Side-chain replacements in a minibinder against a phage protein

The target is a phage protein from Bacilli: MRKYYYFRDKQGYFKLAYTPEGKRVIVRTWNKRQAYRTSSKWLIKHMVSKWLVGYYYWVEEGAVD

The starting design is an 81-residue minibinder: GLSDREKAEQVADMVIEFIYDDYPDAKVKITAYRLSKNDDGDNVMLITLEVTDKGKTKTIIIENEMDDKGNLIPNTVEIVN

Backbone model:
């Protein structure tokens, strides 16, 4: 069974979305199928160091249901 | 809708951005893209990047899930090599 890493806080799982101007924003969802997920620690490292700077969150391991 | 090339470019953009963060002088090129299935039977687009930095070239293979209409499913980009 493949394990993924998710980012989340108390309001839900982090999902990458885009404004009409093309700016990336973080949206919360309880739907894990719509949330950002990866098994790549390299992608996690870059998300943490670049796009998620300033957010409070933790990383959760899980499978896609 | 988007062409397969445009889909590949859209998927690759995030990974390319992160490559440039690590290797600001690298040259990155999409060299292949194709529709496939992953081990779970999901439809995916497989995309091959060649990254050349300081005369050395490496290959990164990424994938992104597709729905049954052939659209990219957001937030599913993965490095598979």
């Amino acid at each position: 069974m493949r394990k993924y890493y998710y980012f989340r806080d108390k309001q839900g799982y982090f999902k990458l979305a885009y404004t009409p101007e093309g700016k990336r924003v973080i949206v919360r969802t309880w739907n894990k199928r719509q949330a950002y997920r990866t098994s790549s620690k390299w992608l996690i490292k870059h998300m943490v160091s670049k796009w998620l700077v300033g957010y409070y969150y933790w990383v959760e391991e899980g499978a896609v249901d | 809708g988007l062409s397969d090339r445009e889909k590949a470019e859209q998927v690759a953009d995030m990974v390319i951005e992160f490559i440039y963060d690590d290797y600001p002088d690298a040259k990155v090129k999409i060299t292949a893209y194709r529709l496939s299935k992953n081990d779970d039977g999901d439809n995916v687009m497989l995309i091959t990047l060649e990254v050349t930095d300081k005369g050395k070239t490496k290959t990164i293979i990424i994938e992104n899930e597709m729905d049954d209409k052939g659209n990219l499913i957001p937030n599913t980009v993965e490095i598979v090599n």

The site has two parts. The binder's first helix lies against a largely hydrophobic target surface that includes Trp42, Leu43, His46, Met47, Lys50 and Trp51. A loop near the binder's C-terminus follows target residues Ala35 to Ser40, while binder Glu63 and Glu65 form salt bridges with target Arg2 and Arg37. All structures and changes in binding described here are predicted, not measured.

We begin with D22I, in the binder's first helix, where Asp22 hydrogen-bonds to target Trp42 and His46. The variant's predicted binding is weaker than that of the start. No reliable pose emerges, but isoleucine's side chain cannot make those bonds, which may explain the loss.

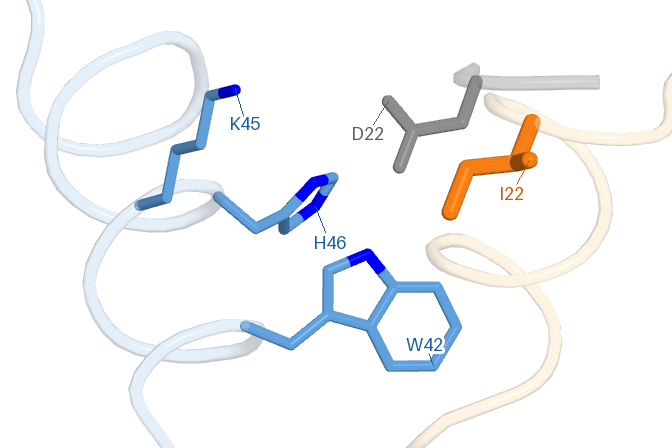
D22I beside target Trp42, Lys45 and His46, with the old side chain gray, the new one orange and target residues blue. Throughout, dashed lines are the polar contacts of just the one model drawn; the text goes by what most predictions agree on, which may be fewer bonds.

V15W enlarges a valine in the same helix that rests against target Trp42. Versus the start, modelled binding is weaker. The pose is uncertain, so crowding by the bulky ring is only a guess.

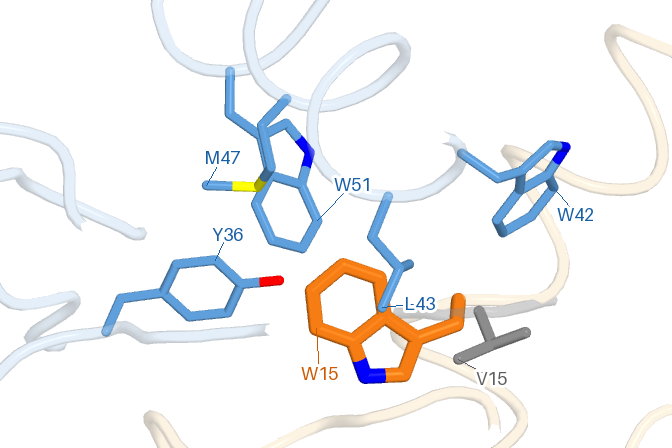
V15W with target Tyr36, Trp42, Leu43, Met47 and Trp51.

E78D shortens a binder loop residue that forms a salt bridge with target Arg2 and hydrogen-bonds to Thr38, Ser39 and the backbone of Ser39 and Ser40. Grafting it onto the start greatly improves the predicted grip, and it is carried forward. Aspartate keeps the same partners, so the contacts do not explain the gain. Perhaps the shorter side chain gives up less freedom on binding.

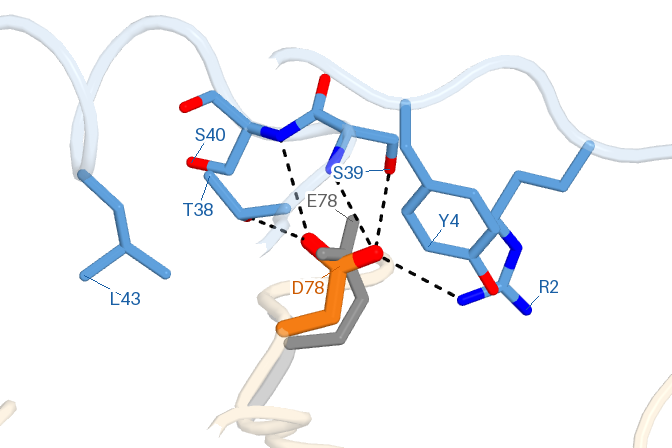
E78D with target Arg2, Thr38, Ser39 and Ser40.

Next door, I79L changes the branching of a side chain lying against target Trp42 and Leu43. This variant is expected to bind more weakly than the best design so far. Leucine keeps those partners and adds target Ser40, a reminder that extra contact need not mean better fit.

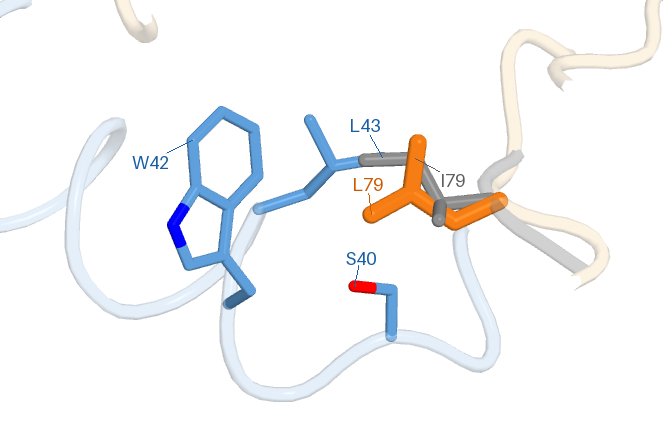
I79L with target Ser40, Trp42 and Leu43.

N75W replaces a loop asparagine that touches target Leu16, Ala35 and Tyr36, hydrogen-bonds to the Leu16 backbone and pairs backbone to backbone with Arg37. Against the best design so far, computed binding is far weaker. Tryptophan retains target Leu16 and Tyr36 and reaches Trp51, but loses Ala35 and Arg37. Its bulk may pry the paired backbones apart.

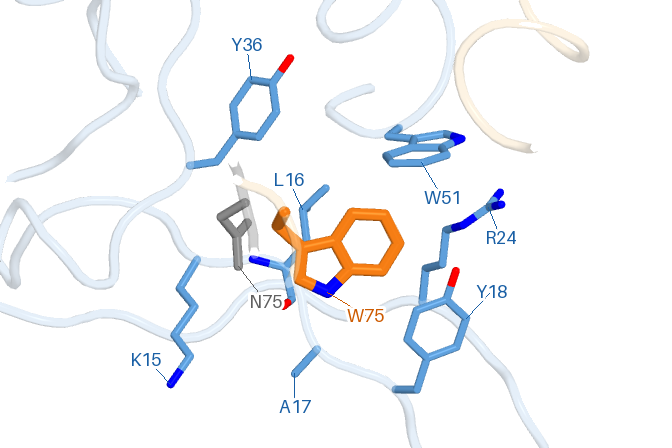
N75W with target Lys15, Leu16, Tyr36 and Trp51.

Back in the helix, F18L removes a ring nestled among target Trp42, Leu43, His46, Met47, Lys50 and Trp51. The replacement leaves the predicted grip about unchanged, and Phe18 stays. Leucine misses target Leu43 and Met47 but holds the rest, suggesting that an aromatic ring is not essential.

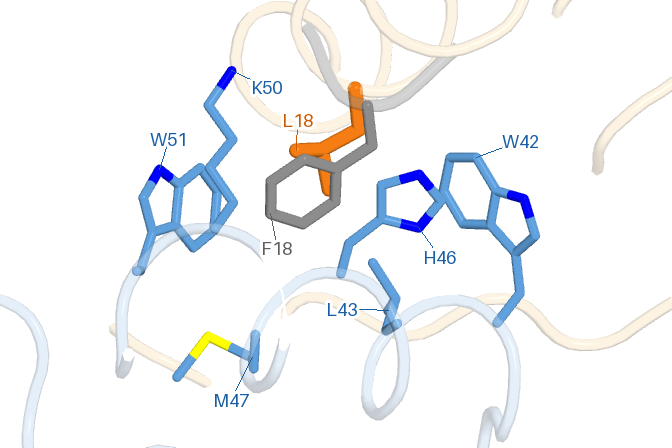
F18L among target Trp42, Leu43, His46, Met47, Lys50 and Trp51.

F18P puts proline in place of that same well-surrounded ring. Its modelled binding is far weaker than that of the best design so far. Proline reaches only target Trp42 and His46. Despite some new contacts elsewhere, binder Met14 loses target Tyr36 and Trp51, as might happen if proline distorts the helix.

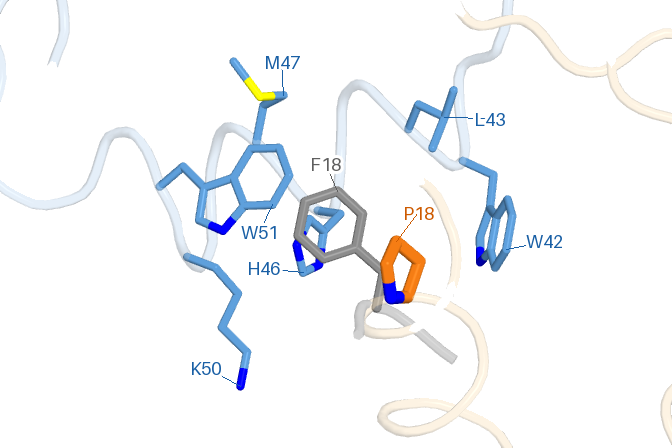
F18P among target Trp42, Leu43, His46, Met47, Lys50 and Trp51.

V77I enlarges a loop valine that only grazes target Tyr36, Arg37, Thr38 and Leu43. Compared with the best design so far, predicted binding is weaker. Although the isoleucine's backbone hydrogen-bonds to target Tyr36, its added bulk may fit poorly.

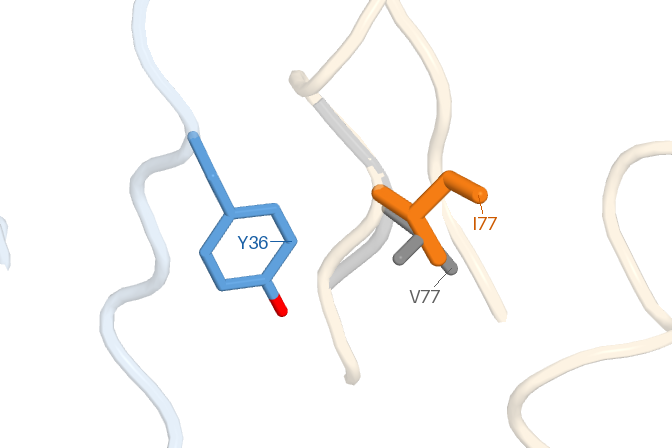
V77I beside target Tyr36.

V77T swaps a methyl of the same lightly touching valine for a hydroxyl. Grafting it in improves the modelled grip, and it joins E78D in the best design so far. The faint contacts are unchanged and offer no explanation, though a small polar group may suit these partly polar surroundings.

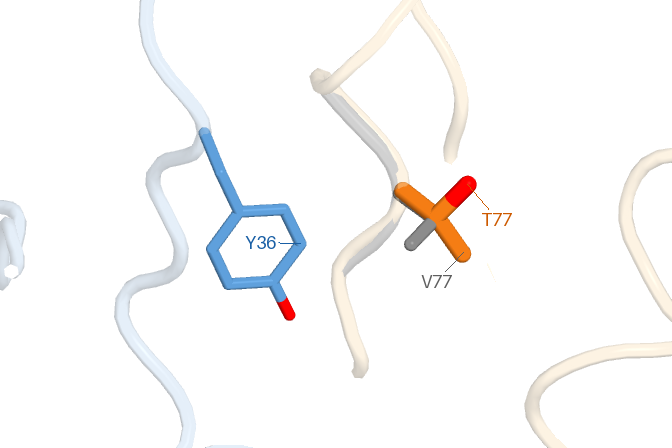
V77T beside target Tyr36.

T77E brings length and charge where threonine brushes target Tyr36, Arg37, Thr38 and Leu43. This variant is predicted to bind far more weakly than the best design so far. Glutamate touches target Arg2 and hydrogen-bonds to Ser39. Both are partners of binder Asp78, so the loop may have slipped out of register.

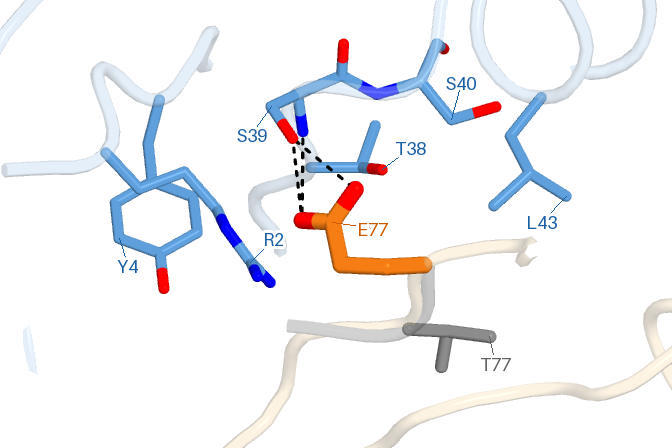
T77E near target Arg2, Thr38, Ser39 and Ser40, with the old binder laid onto the new pose.

D22T puts a neutral polar residue where aspartate hydrogen-bonds to target Trp42 and His46. Versus the best design so far, computed binding is far weaker. Threonine makes no lasting contact, binder Met14 loses target Tyr36 and Trp51, and binder Val15 loses Trp42. Together with D22I, this suggests that the carboxylate helps seat the helix.

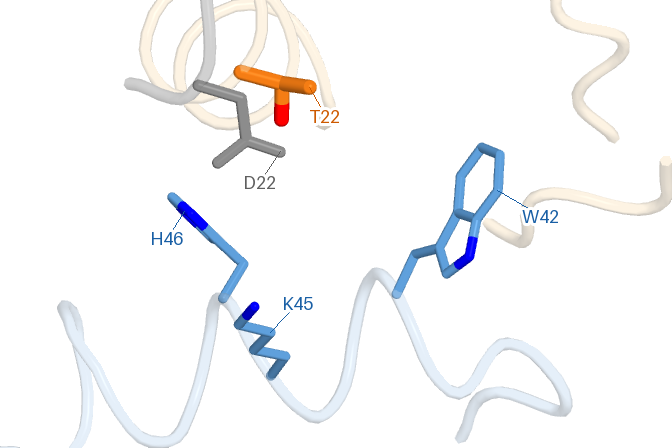
D22T with target Trp42, Lys45 and His46.

I19T makes a helix residue that leans on target Trp42 smaller and more polar. This step improves the predicted grip and is kept alongside E78D and V77T. Threonine only skims Trp42, while binder Asn75 regains contact with target Lys15. The cause is unclear, but less bulk may let the binder settle differently.

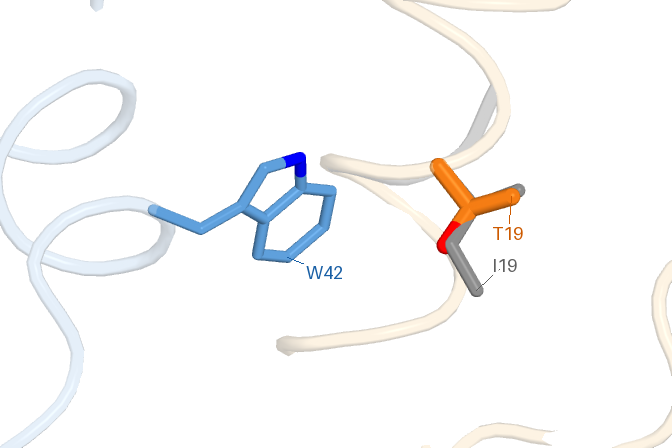
I19T beside target Trp42.

N75K replaces the asparagine that touches target Lys15, Leu16, Ala35 and Tyr36 and pairs with the Arg37 backbone. Its expected binding is far weaker than that of the best design so far. The complex cannot be placed reliably. As with tryptophan, a larger side chain may not fit, and target Lys15 could also repel the new charge.

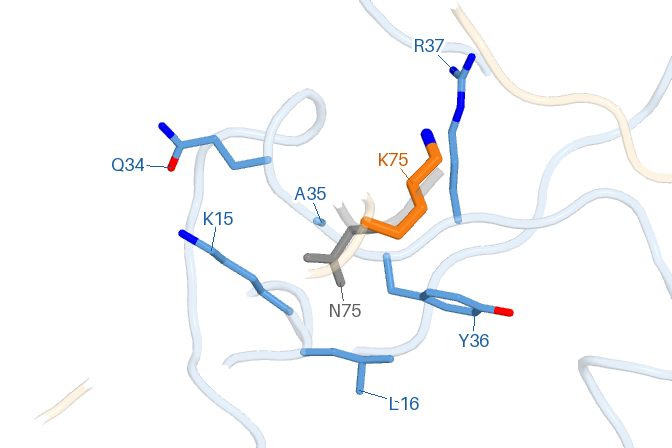
N75K with target Lys15, Leu16, Ala35, Tyr36 and Arg37.

F18I returns to the ring that spans the target surface from Trp42 to Trp51. Against the best design so far, modelled binding is far weaker. Isoleucine keeps only target Trp42, His46 and Trp51. Among other shifts, binder Met14 and Val15 lose contacts, and binder Glu17 trades its salt bridge from target Lys50 to Arg24. Since leucine is tolerated, branching next to the backbone is the likely problem.

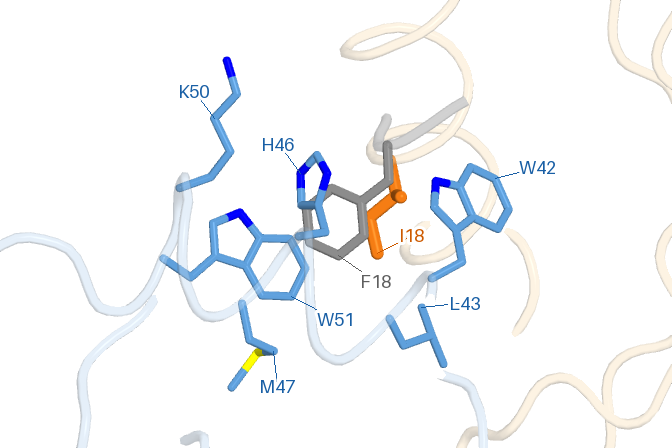
F18I among target Trp42, Leu43, His46, Met47, Lys50 and Trp51.

T77L replaces the loop threonine, whose backbone now hydrogen-bonds to target Tyr36. Grafting it in greatly loosens the predicted grip. Leucine loses that bond and merely brushes target Arg37 and Leu43. Like isoleucine and glutamate, it is probably too large here.

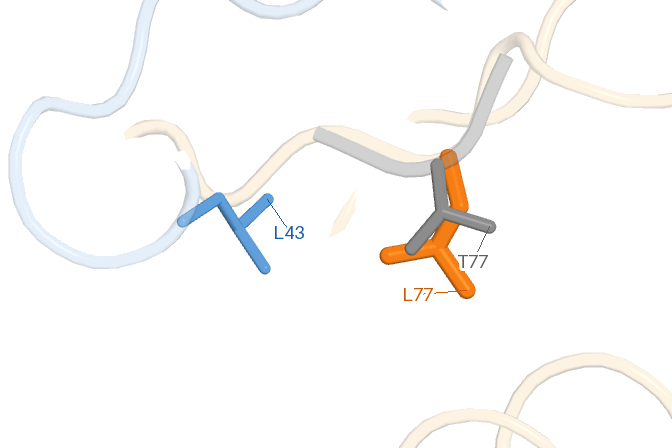
T77L beside target Leu43.

D39Q neutralizes an aspartate in another binder loop, with no persistent target contact. Its computed binding is on par with that of the best design so far, and it is not kept. Glutamine also stays clear of the target, which probably explains the indifference.

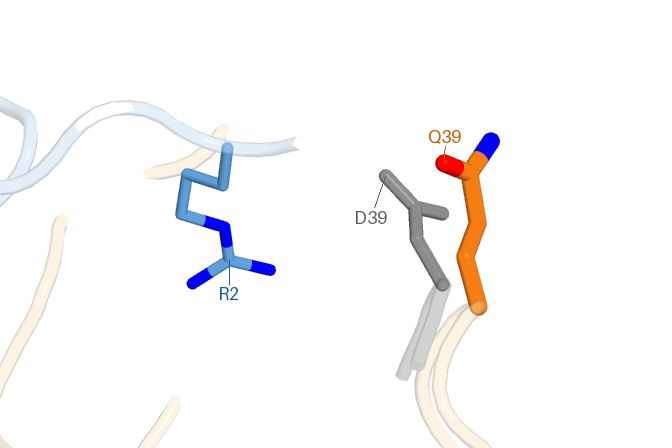
D39Q with target Arg2.

D78Q replaces the aspartate that engages target Arg2, Thr38, Ser39 and Ser40. Versus the best design so far, predicted binding is weaker. Glutamine keeps only contact with target Thr38 and a hydrogen bond to the Ser39 backbone, and binder Asn75 loses target Lys15. A longer, neutral side chain apparently cannot sustain this polar network.

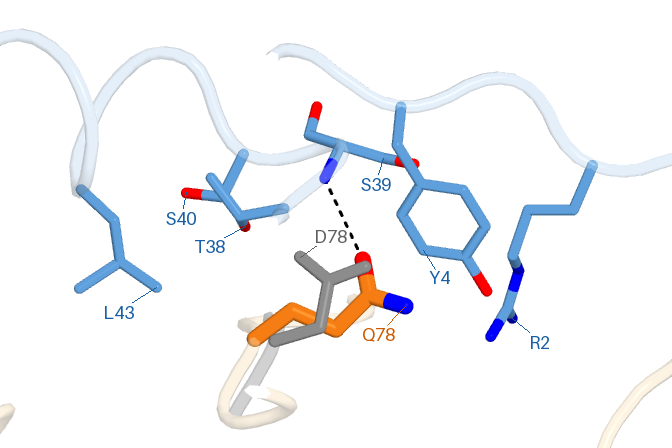
D78Q with target Arg2, Thr38, Ser39 and Ser40.

The best design overall carries I19T, V77T and E78D, has a confidently modelled interface, and is predicted to bind far better than the start: GLSDREKAEQVADMVIEFTYDDYPDAKVKITAYRLSKNDDGDNVMLITLEVTDKGKTKTIIIENEMDDKGNLIPNTTDIVN

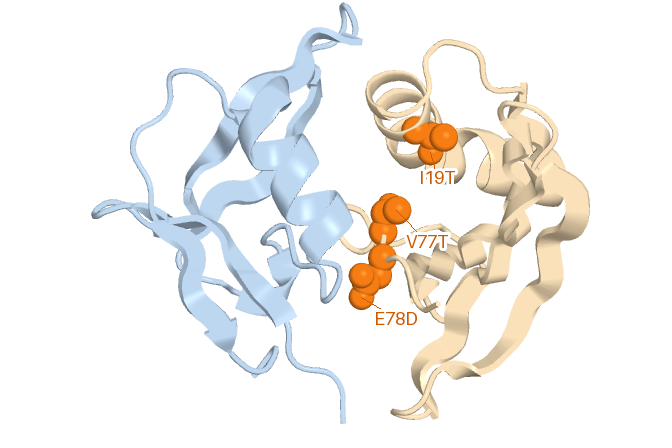
The whole final complex, target pale blue and binder pale orange, with side chains that differ from the start as orange spheres.

On the binder's helix, the predictions favor phenylalanine or leucine at 18, facing the target surface around Trp42 and Trp51, and aspartate at 22 to hydrogen-bond with Trp42 and His46. They prefer valine to tryptophan at 15 and threonine to isoleucine at 19. Binder Met14 adds hydrophobic contact, and Glu17, Asp21, Glu63 and Glu65 meet positive target residues, though no step tests these positions.

In the binder's C-terminal loop, they favor asparagine at 75 against the target backbone, small polar threonine at 77, isoleucine over leucine at 79 and, with the largest gain, a short acidic side chain at 78 beside target Arg2 and Ser39. They argue against proline or isoleucine at 18, larger residues at 75 or 77, and giving up the aspartate at 22 or 78.